# Side-chain swaps in a minibinder against an OmpA family protein

The target is an OmpA family protein from Xanthomonadaceae, possibly a single domain of the full protein.

Target sequence: MLPVNGWLGGDGVVSASAVSAAHAPASTVDDRLAKVYFDVGSAVVPADASTRLSAVLGRLHTDPASRASVSGFHDRSGDAAFNQELSKQRAQAIAQWLLVNGVSEDRIALEKPVETTGDGDPMEARRVEVQVR

The binder is a 74-residue miniprotein.

Starting design: SRLEEFLEIIRNLKGPGILKVRRVRDRLIVALEGEEKIYPLKLEVKSEKDVEEYKRIFEEAVKENPNVEVRFNL

The two are predicted to dock like this:
């Protein structure tokens, strides 16, 4: 079970520029941080990842000196080893998506899994963040 | 095999999909973007002959399903 994004007119490829220009009087599109949310117990990349990652992907392409830090998140509940491995697999899947979309391997850093505070929305423990530096 | 399972996903995808194939050194990095999920595959390539053979294999699978477009960056 594997995700895809089409950069030649496929689903979700141009969302960042349209969002920032047309719809919010004071808001900006963040091209330095993206969050992708996964289903419970799954490392399968959801199709909306392409939309959520489009701005950071655009920044990575327009600024060749920039780098992507990819971090998976987990909470303290349940089996710690399983949760850490799952968050790592999710981050690896997002890194592979960046690779297929033209980001050089040496510009992608897989970070150690990050433990959430445990007080927020459980969905936050099922995310991967891509931070452009 | 992982490849045979992936080819069946291409052939049977019900909605629109985009198959991306990028060569990175001695690997092909592959993703099939469907409407709900993105399907990854990574293949080892040992020669240019392997690259041409995989290209042909993916082209044939995509021909069997008009829902899927393929994009190569080799």
């Amino acid at each position: 079970m594997l995700p895809v994004n089409g950069w030649l007119g496929g689903d979700g490829v141009v969302s960042a520029s349209a969002v920032s220009a047309a719809h919010a009087p004071a808001s900006t599109v963040d091209d330095r941080l993206a969050k992708v949310y996964f289903d419970v117990g799954s490392a399968v990349v959801p199709a909306d990842a392409s939309t959520r990652l489009s701005a950071v992907l655009g920044r990575l392409h327009t600024d060749p000196a920039s780098r992507a830090s990819v971090s998976g998140f987990h909470d303290r509940s349940g089996d710690a080893a399983f949760n850490q491995e799952l968050s790592k697999q999710r981050a690896q899947a997002i890194a592979q998506w960046l690779l297929v979309n033209g980001v050089s391997e040496d510009r992608i850093a897989l970070e150690k899994p990050v433990e959430t505070t445990g007080d927020g929305d459980p969905m936050e423990a099922r995310r991967v963040e891509v931070q452009v530096r | 095999s992982r490849l045979e399972e992936f080819l069946e996903i291409i052939r049977n995808l019900k909605g629109p999909g985009i198959l991306k194939v990028r060569r990175v050194r001695d690997r092909l990095i592959v993703a099939l973007e469907g409407e709900e999920k993105i399907y990854p595959l990574k293949l080892e390539v040992k020669s240019e002959k392997d690259v041409e053979e995989y290209k042909r294999i993916f082209e044939e699978a995509v021909k069997e399903n008009p829902n899927v477009e393929v994009r190569f960056n080799l």

The site spans a helical face of the target around Q96, W97, L99, V100 and N101, the nearby G102 to D106, and a second stretch from V44 to S50. The binder meets it with three strands and their loops. Every complex here is modelled, and every binding outcome is a prediction drawn from those models, with nothing measured. Swaps always refer to binder residues, and each variant is built on the running best, initially the starting design.

## V30A+E33W

Here V30A+E33W sharply lowers predicted binding. Both positions lie on strand 2, where V30 grazes the target's Q96 and V100 and E33 just reaches its S50. The variant yields no reliable pose, and such faint contacts do not explain the loss. The starting design stays.

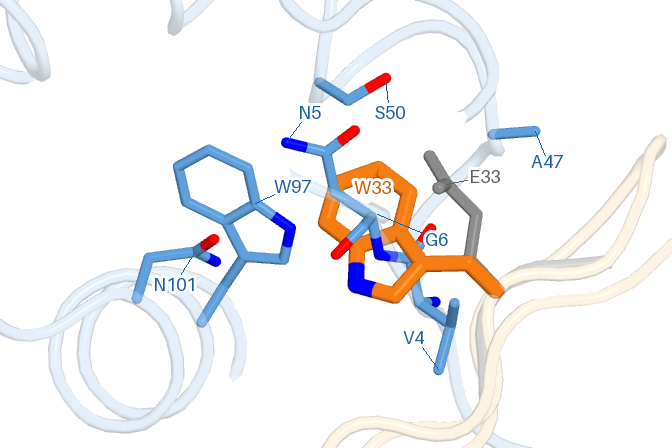
E33W laid onto the earlier pose near target A47, S50 and W97, with the old side chain gray, the new one orange and target residues blue. Each close-up shows one of several predicted models, with close polar atoms joined by dashes; the text follows the consensus of the predictions, so the two can differ.

## V30N+A31I

Per the model, V30N+A31I probably impairs recognition of the target severely. On strand 2, A31 rests against the target's V100, while V30 is marginal. The variant cannot be placed with confidence. Isoleucine may crowd a spot that fits a methyl group, or asparagine may destabilize the strand. Neither swap is kept.

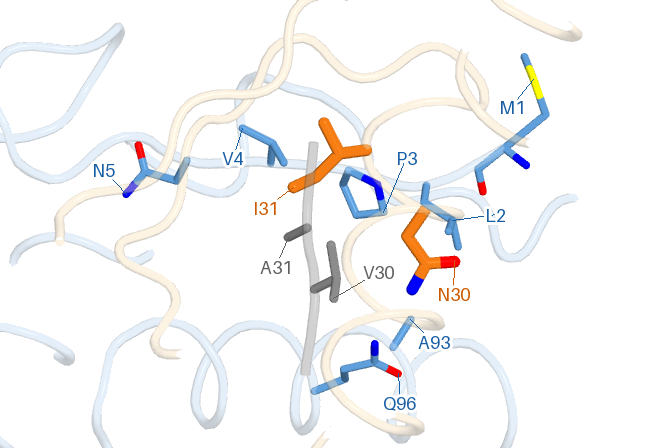
V30N+A31I laid onto the earlier pose, with target A93, Q96 and M1 to N5.

## R25H+K37R

R25H+K37R, when placed in the running best, shifts predicted binding very unfavorably. Both are loop positions: R25 forms a salt bridge with the target's E105, and K37 lies against its V44. No dependable complex emerges. Histidine, shorter and mostly neutral, would struggle to keep the salt bridge, though the arginine may also contribute. The pair is dropped.

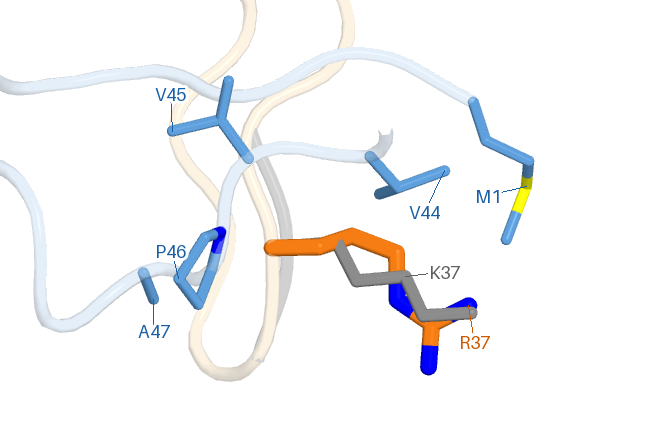
K37R laid onto the earlier pose beside target V44 to A47.

## K20P+R27H

With K20P+R27H installed, the design is predicted to be a far inferior binder. K20 on strand 1 hydrogen-bonds to the target's N101, and R27 on strand 2 pairs with its E105. The variant's placement is uncertain. Both polar links are probably lost, and proline also fits poorly in a strand. The starting design remains.

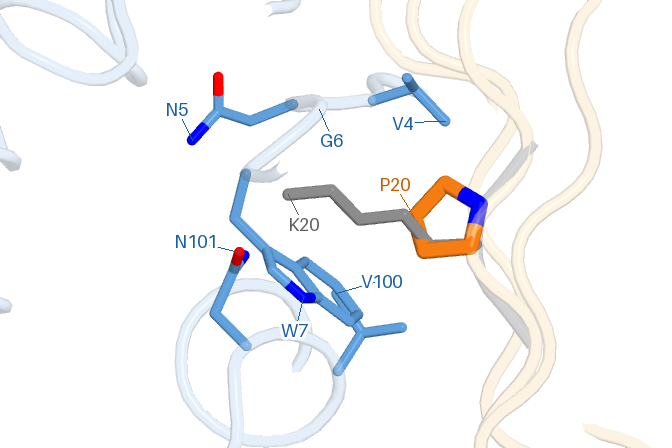
K20P laid onto the earlier pose near target V100 and N101.

## I10V+K37A

Predicted affinity following I10V+K37A, with the running best as reference, increases. Position 10, in helix 1, has no persistent target contact with either residue. In the loop, K37 lies against the target's V44, whereas A37 only skims V44 to A47. The pose moves, and the backbone of binder V30 gains a hydrogen bond to the target's Q96. Shortening the lysine may let the sheet settle differently, although an indirect effect of V10 cannot be excluded. This variant becomes the running best.

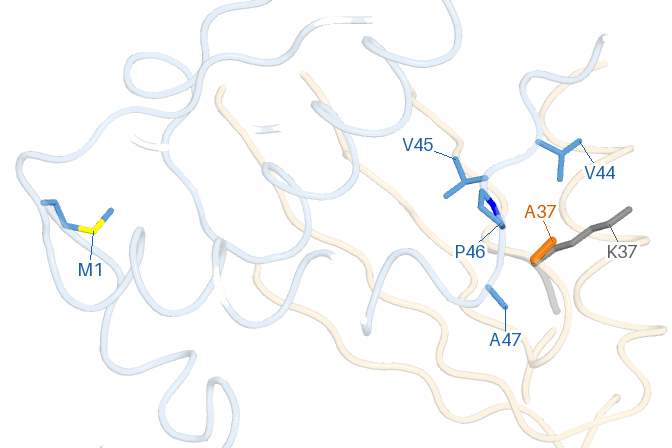
K37A beside target V44, V45, P46 and A47.

## V30S+E35L

The V30S+E35L variant's affinity is estimated to be far lower than that of the running best. V30 now bonds to the target's Q96 through its backbone, and loop residue E35 brushes its A47. The model finds no convincing arrangement. Serine could make the same backbone bond, but like alanine and asparagine it favors a strand less than valine does. That common thread is suggestive, though each came with another swap. Both swaps are discarded.

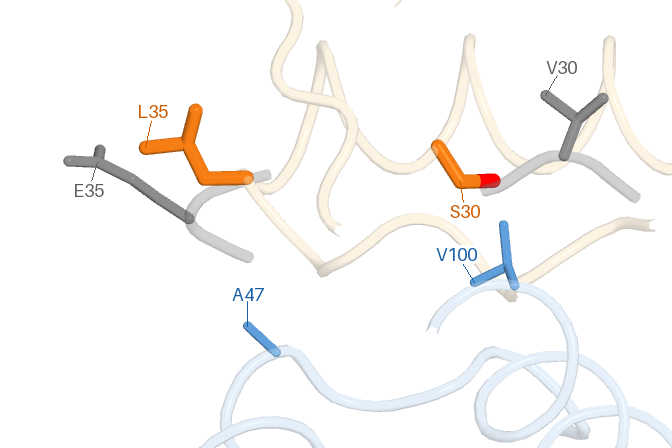
V30S+E35L laid onto the earlier pose, with target A47 and V100.

## R22K+I29E

Here R22K+I29E greatly lowers predicted binding. R22 on strand 1 hydrogen-bonds to the backbone of target L99 and lies across V100 and G102. I29 on strand 2 covers the target's Q96 and V100. The variant has no well-defined binding mode. Lysine keeps the charge without arginine's flat, bond-rich tip, and glutamate brings a charge to a largely nonpolar patch, so either could be costly. The running best stands.

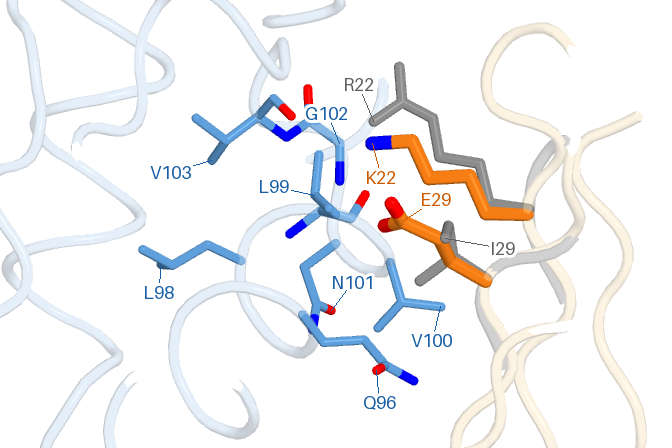
R22K+I29E laid onto the earlier pose, with target Q96 and L98 to V103.

## K20F+K42S

Per the model, K20F+K42S probably does major harm to recognition of the target. Phenylalanine cannot replace the hydrogen bond from K20 to the target's N101, while K42 on strand 3 has only a glancing contact with its Q96 to lose. Position 20 is thus the likelier cause, but there is no trustworthy pose to check. Neither swap is retained.

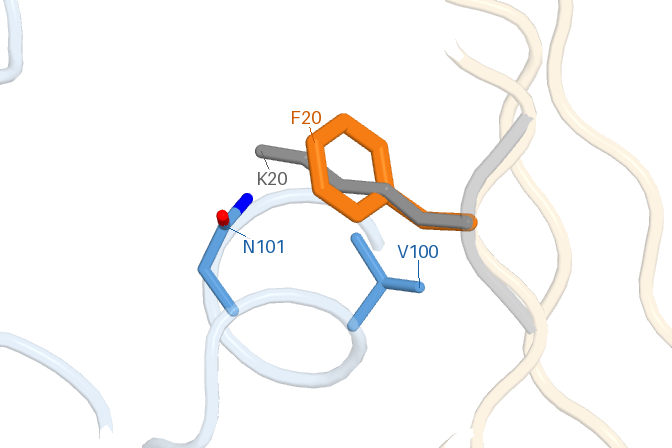
K20F laid onto the earlier pose next to target V100 and N101.

## V24M+L41F

V24M+L41F, when placed in the running best, shifts predicted binding unfavorably. V24 on strand 1 makes no lasting target contact, whereas M24 reaches the target's L99 and E105. On strand 3, F41 keeps the backbone hydrogen bond that L41 makes to the target's Q96. The contacts do not account for the decline, and the pair is left behind.

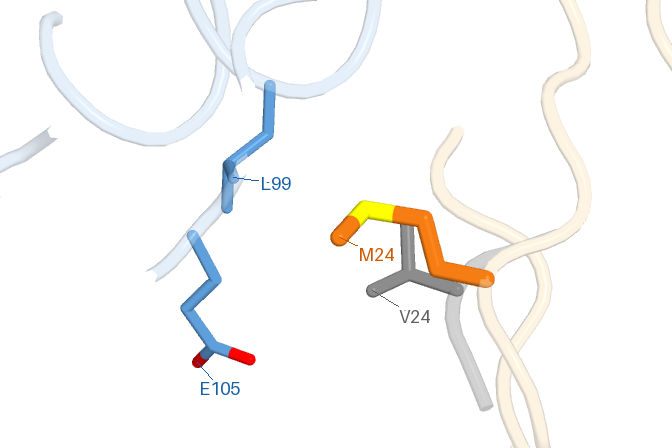
V24M with target L99 and E105.

## R22Q+E33S

With R22Q+E33S installed, the design is expected to be a much poorer binder. In the running best, E33 hydrogen-bonds to the target's W97, and R22 engages its L99 backbone, V100 and G102. The variant does not dock reliably. Both replacements are shorter and neutral, so they may fall short of these partners. The running best is unchanged.

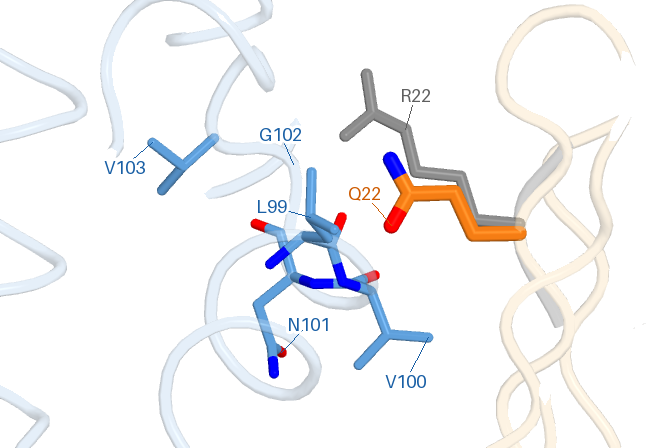
R22Q laid onto the earlier pose beside target L99 to V103.

## K20Q+I29Y

Computed affinity following K20Q+I29Y decreases steeply relative to the running best. Q20 leans on the target's V100 instead of bonding to N101. Y29 contacts the target's L99 and V100, where I29 covers Q96 and V100. The binder shifts: R22 trades the backbone of target L99 for that of V100, and V30 loses its bond to target Q96. The bulky ring may displace the sheet, and the missing N101 bond may add to the cost. Both swaps are set aside.

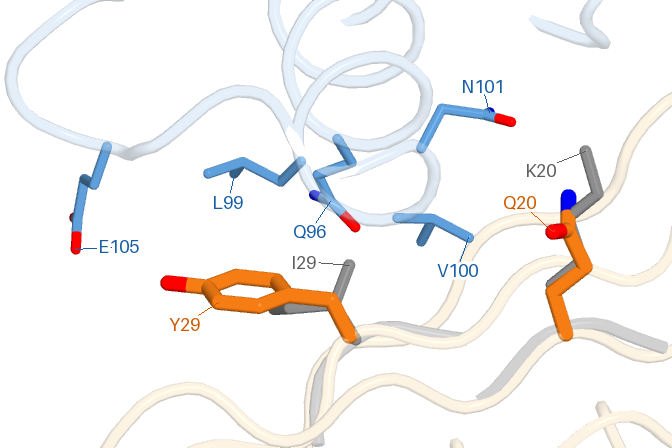
K20Q+I29Y with target Q96, L99, V100, N101 and E105.

## V24I+I38M

The V24I+I38M variant's affinity is estimated to be much lower than that of the running best. I24 gains contact with the target's L99. On strand 3, I38 forms a backbone-to-backbone hydrogen bond with the target's V45 and nestles against V45 and W97, but M38 merely grazes V44 and V45. Binder P40 comes up against target Q96 while V30 loses its bond there. Flexible methionine seems unable to hold this end of the strand in place. The variant is not kept.

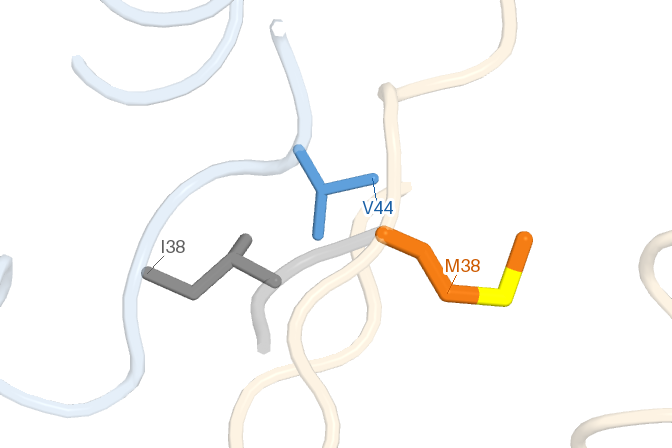
I38M near target V44, with the old binder laid onto the new pose.

## V24Y+K42E

Here V24Y+K42E raises predicted binding. Unlike valine, Y24 extends over the target's L99, S104 and E105 and hydrogen-bonds to the E105 backbone. E42 gives up the faint touch of K42 on target Q96 and has no stable contact in this model. Tyrosine combines reach with a polar tip that methionine and isoleucine lack, which plausibly explains the gain, although the charge reversal at 42 may share in it. Both swaps enter the running best.

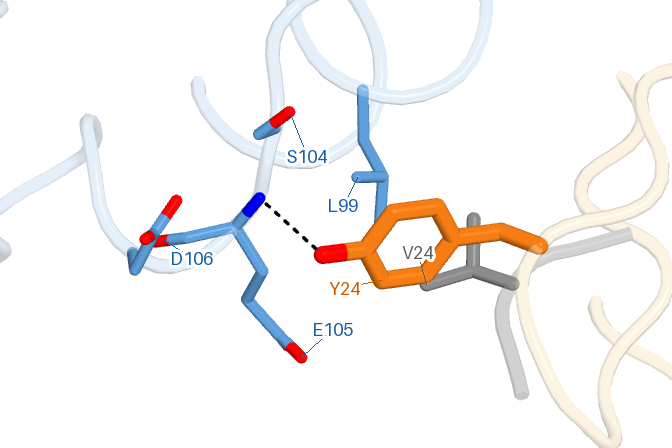
V24Y with target L99, S104, E105 and D106.

## R22A+I29V

Per the model, R22A+I29V probably impairs recognition of the target badly. R22 bonds to the backbones of target L99 and V103 and covers V100 and G102, of which A22 retains only the V100 contact. V29 touches the same target residues as I29, namely Q96, L99 and V100, and binder K20 gains contact with V100. The lost hydrogen bonds point to the arginine as the main cause. R22 and I29 stay.

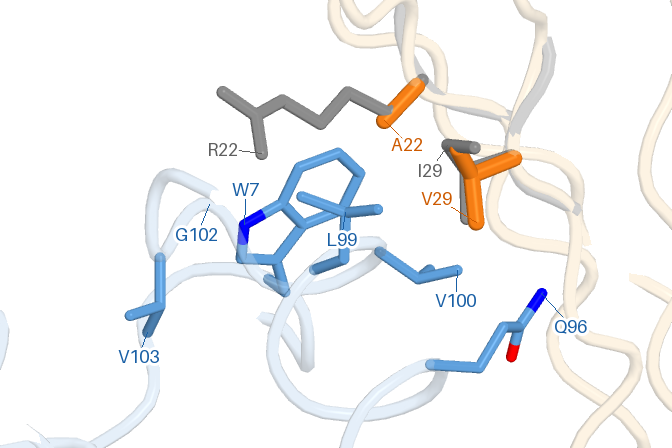
R22A+I29V with target Q96, L99, V100, G102 and V103.

## P40I+P66G

P40I+P66G, when placed in the running best, shifts predicted binding favorably. On strand 3, P40 hardly reaches the target's Q96, whereas I40 sits against A93, Q96 and W97. Loop position 66 has no regular target contact before or after. Binder E42 gains a hydrogen bond to target Q96, R22 moves from the L99 and V103 backbones to that of V100, and I29 leaves L99. Isoleucine suits a strand and adds nonpolar surface beside the tryptophan, making it the likelier contributor, though it is not tested alone. The pair is carried forward.

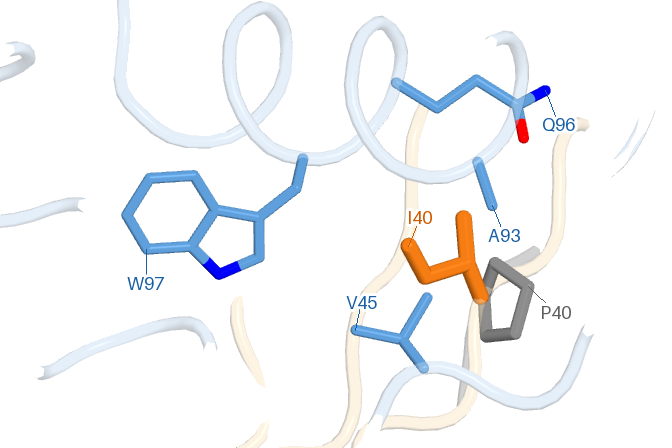
P40I with target V45, A93, Q96 and W97.

## R22K+I38L

With R22K+I38L installed, the design is predicted to be a markedly inferior binder. K22 touches the target's L99 and V100 but lacks the arginine's backbone hydrogen bond and G102 contact. L38 keeps the backbone pairing with target V45, yet exchanges W97 for A47. The pose moves, Y24 loses target S104 and its bond to E105, and I29 loses V100. Two conservative swaps appear to loosen the interface well beyond their own positions. Neither is adopted.

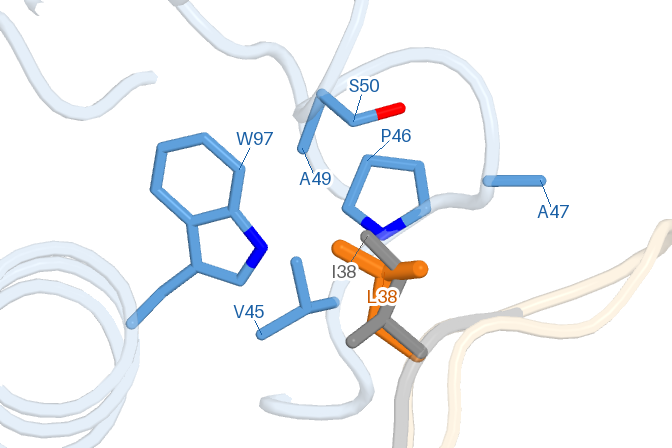
I38L with target V45 to A47, A49, S50 and W97.

## A37V+I38V

Predicted affinity following A37V+I38V, with the running best as reference, decreases. V37 makes fuller contact with the target's V44 than A37 does. V38 keeps its backbone bond and packing with target V45 but no longer reaches W97. As the pose shifts, binder E36 pairs with the backbone of target A47, Y24 leaves target E105 to bond to the L99 backbone, and I40 loses target A93. Like methionine and leucine, valine at 38 misses the tryptophan, which may underlie the decline. The running best holds.

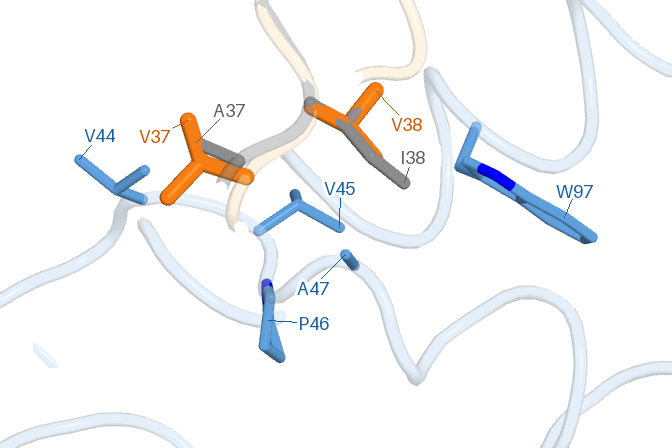
A37V+I38V with target V44 to A47 and W97, the old binder laid onto the new pose.

## The final design

The best design overall carries I10V+V24Y+K37A+P40I+K42E+P66G. It is predicted to bind far better than the starting design, and its interface is modelled with confidence.

Final sequence: SRLEEFLEIVRNLKGPGILKVRRYRDRLIVALEGEEAIYILELEVKSEKDVEEYKRIFEEAVKENGNVEVRFNL

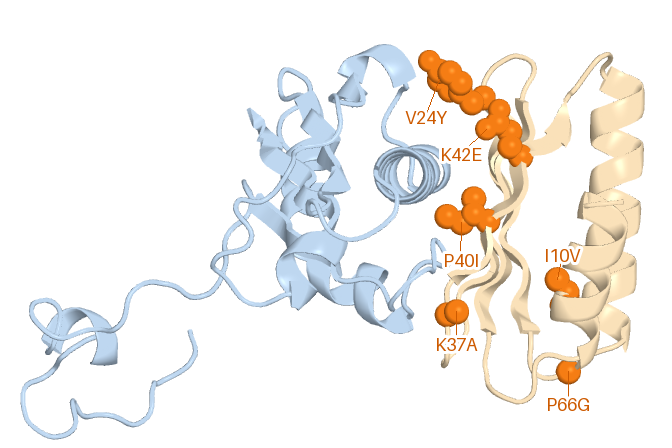
The final complex, with the target pale blue, the binder pale orange and side chains that differ from the start as orange spheres.

## What this target wants from a binder

Since all swaps come in pairs, preferences at single positions are inferences. The predictions favor a sheet with a compact nonpolar center: binder I29 and A31 over the target's V100, and I38 and I40 against its W97. Position 38 seems to need isoleucine, the only residue tried there that both pairs with the backbone of target V45 and reaches W97.

Around that center, the models favor long side chains with polar tips. Binder R22 bonds to the target backbone around V100, K20 to N101 and R27 to E105 through a salt bridge. Y24 covers target S104 and E105 and bonds to the E105 backbone, while glutamates at binder 33 and 42 bond to target W97 and Q96. Alanine at 37 and valine at 30 accompany the best predicted result.

The predictions argue against replacing R22, even with lysine, giving up K20, or putting histidine in place of R25 or R27. They also disfavor charge or an aromatic ring at 29 and extra bulk at 31. An added contact is not enough in itself: M24, I24 and V37 each gain one in variants predicted to bind less well.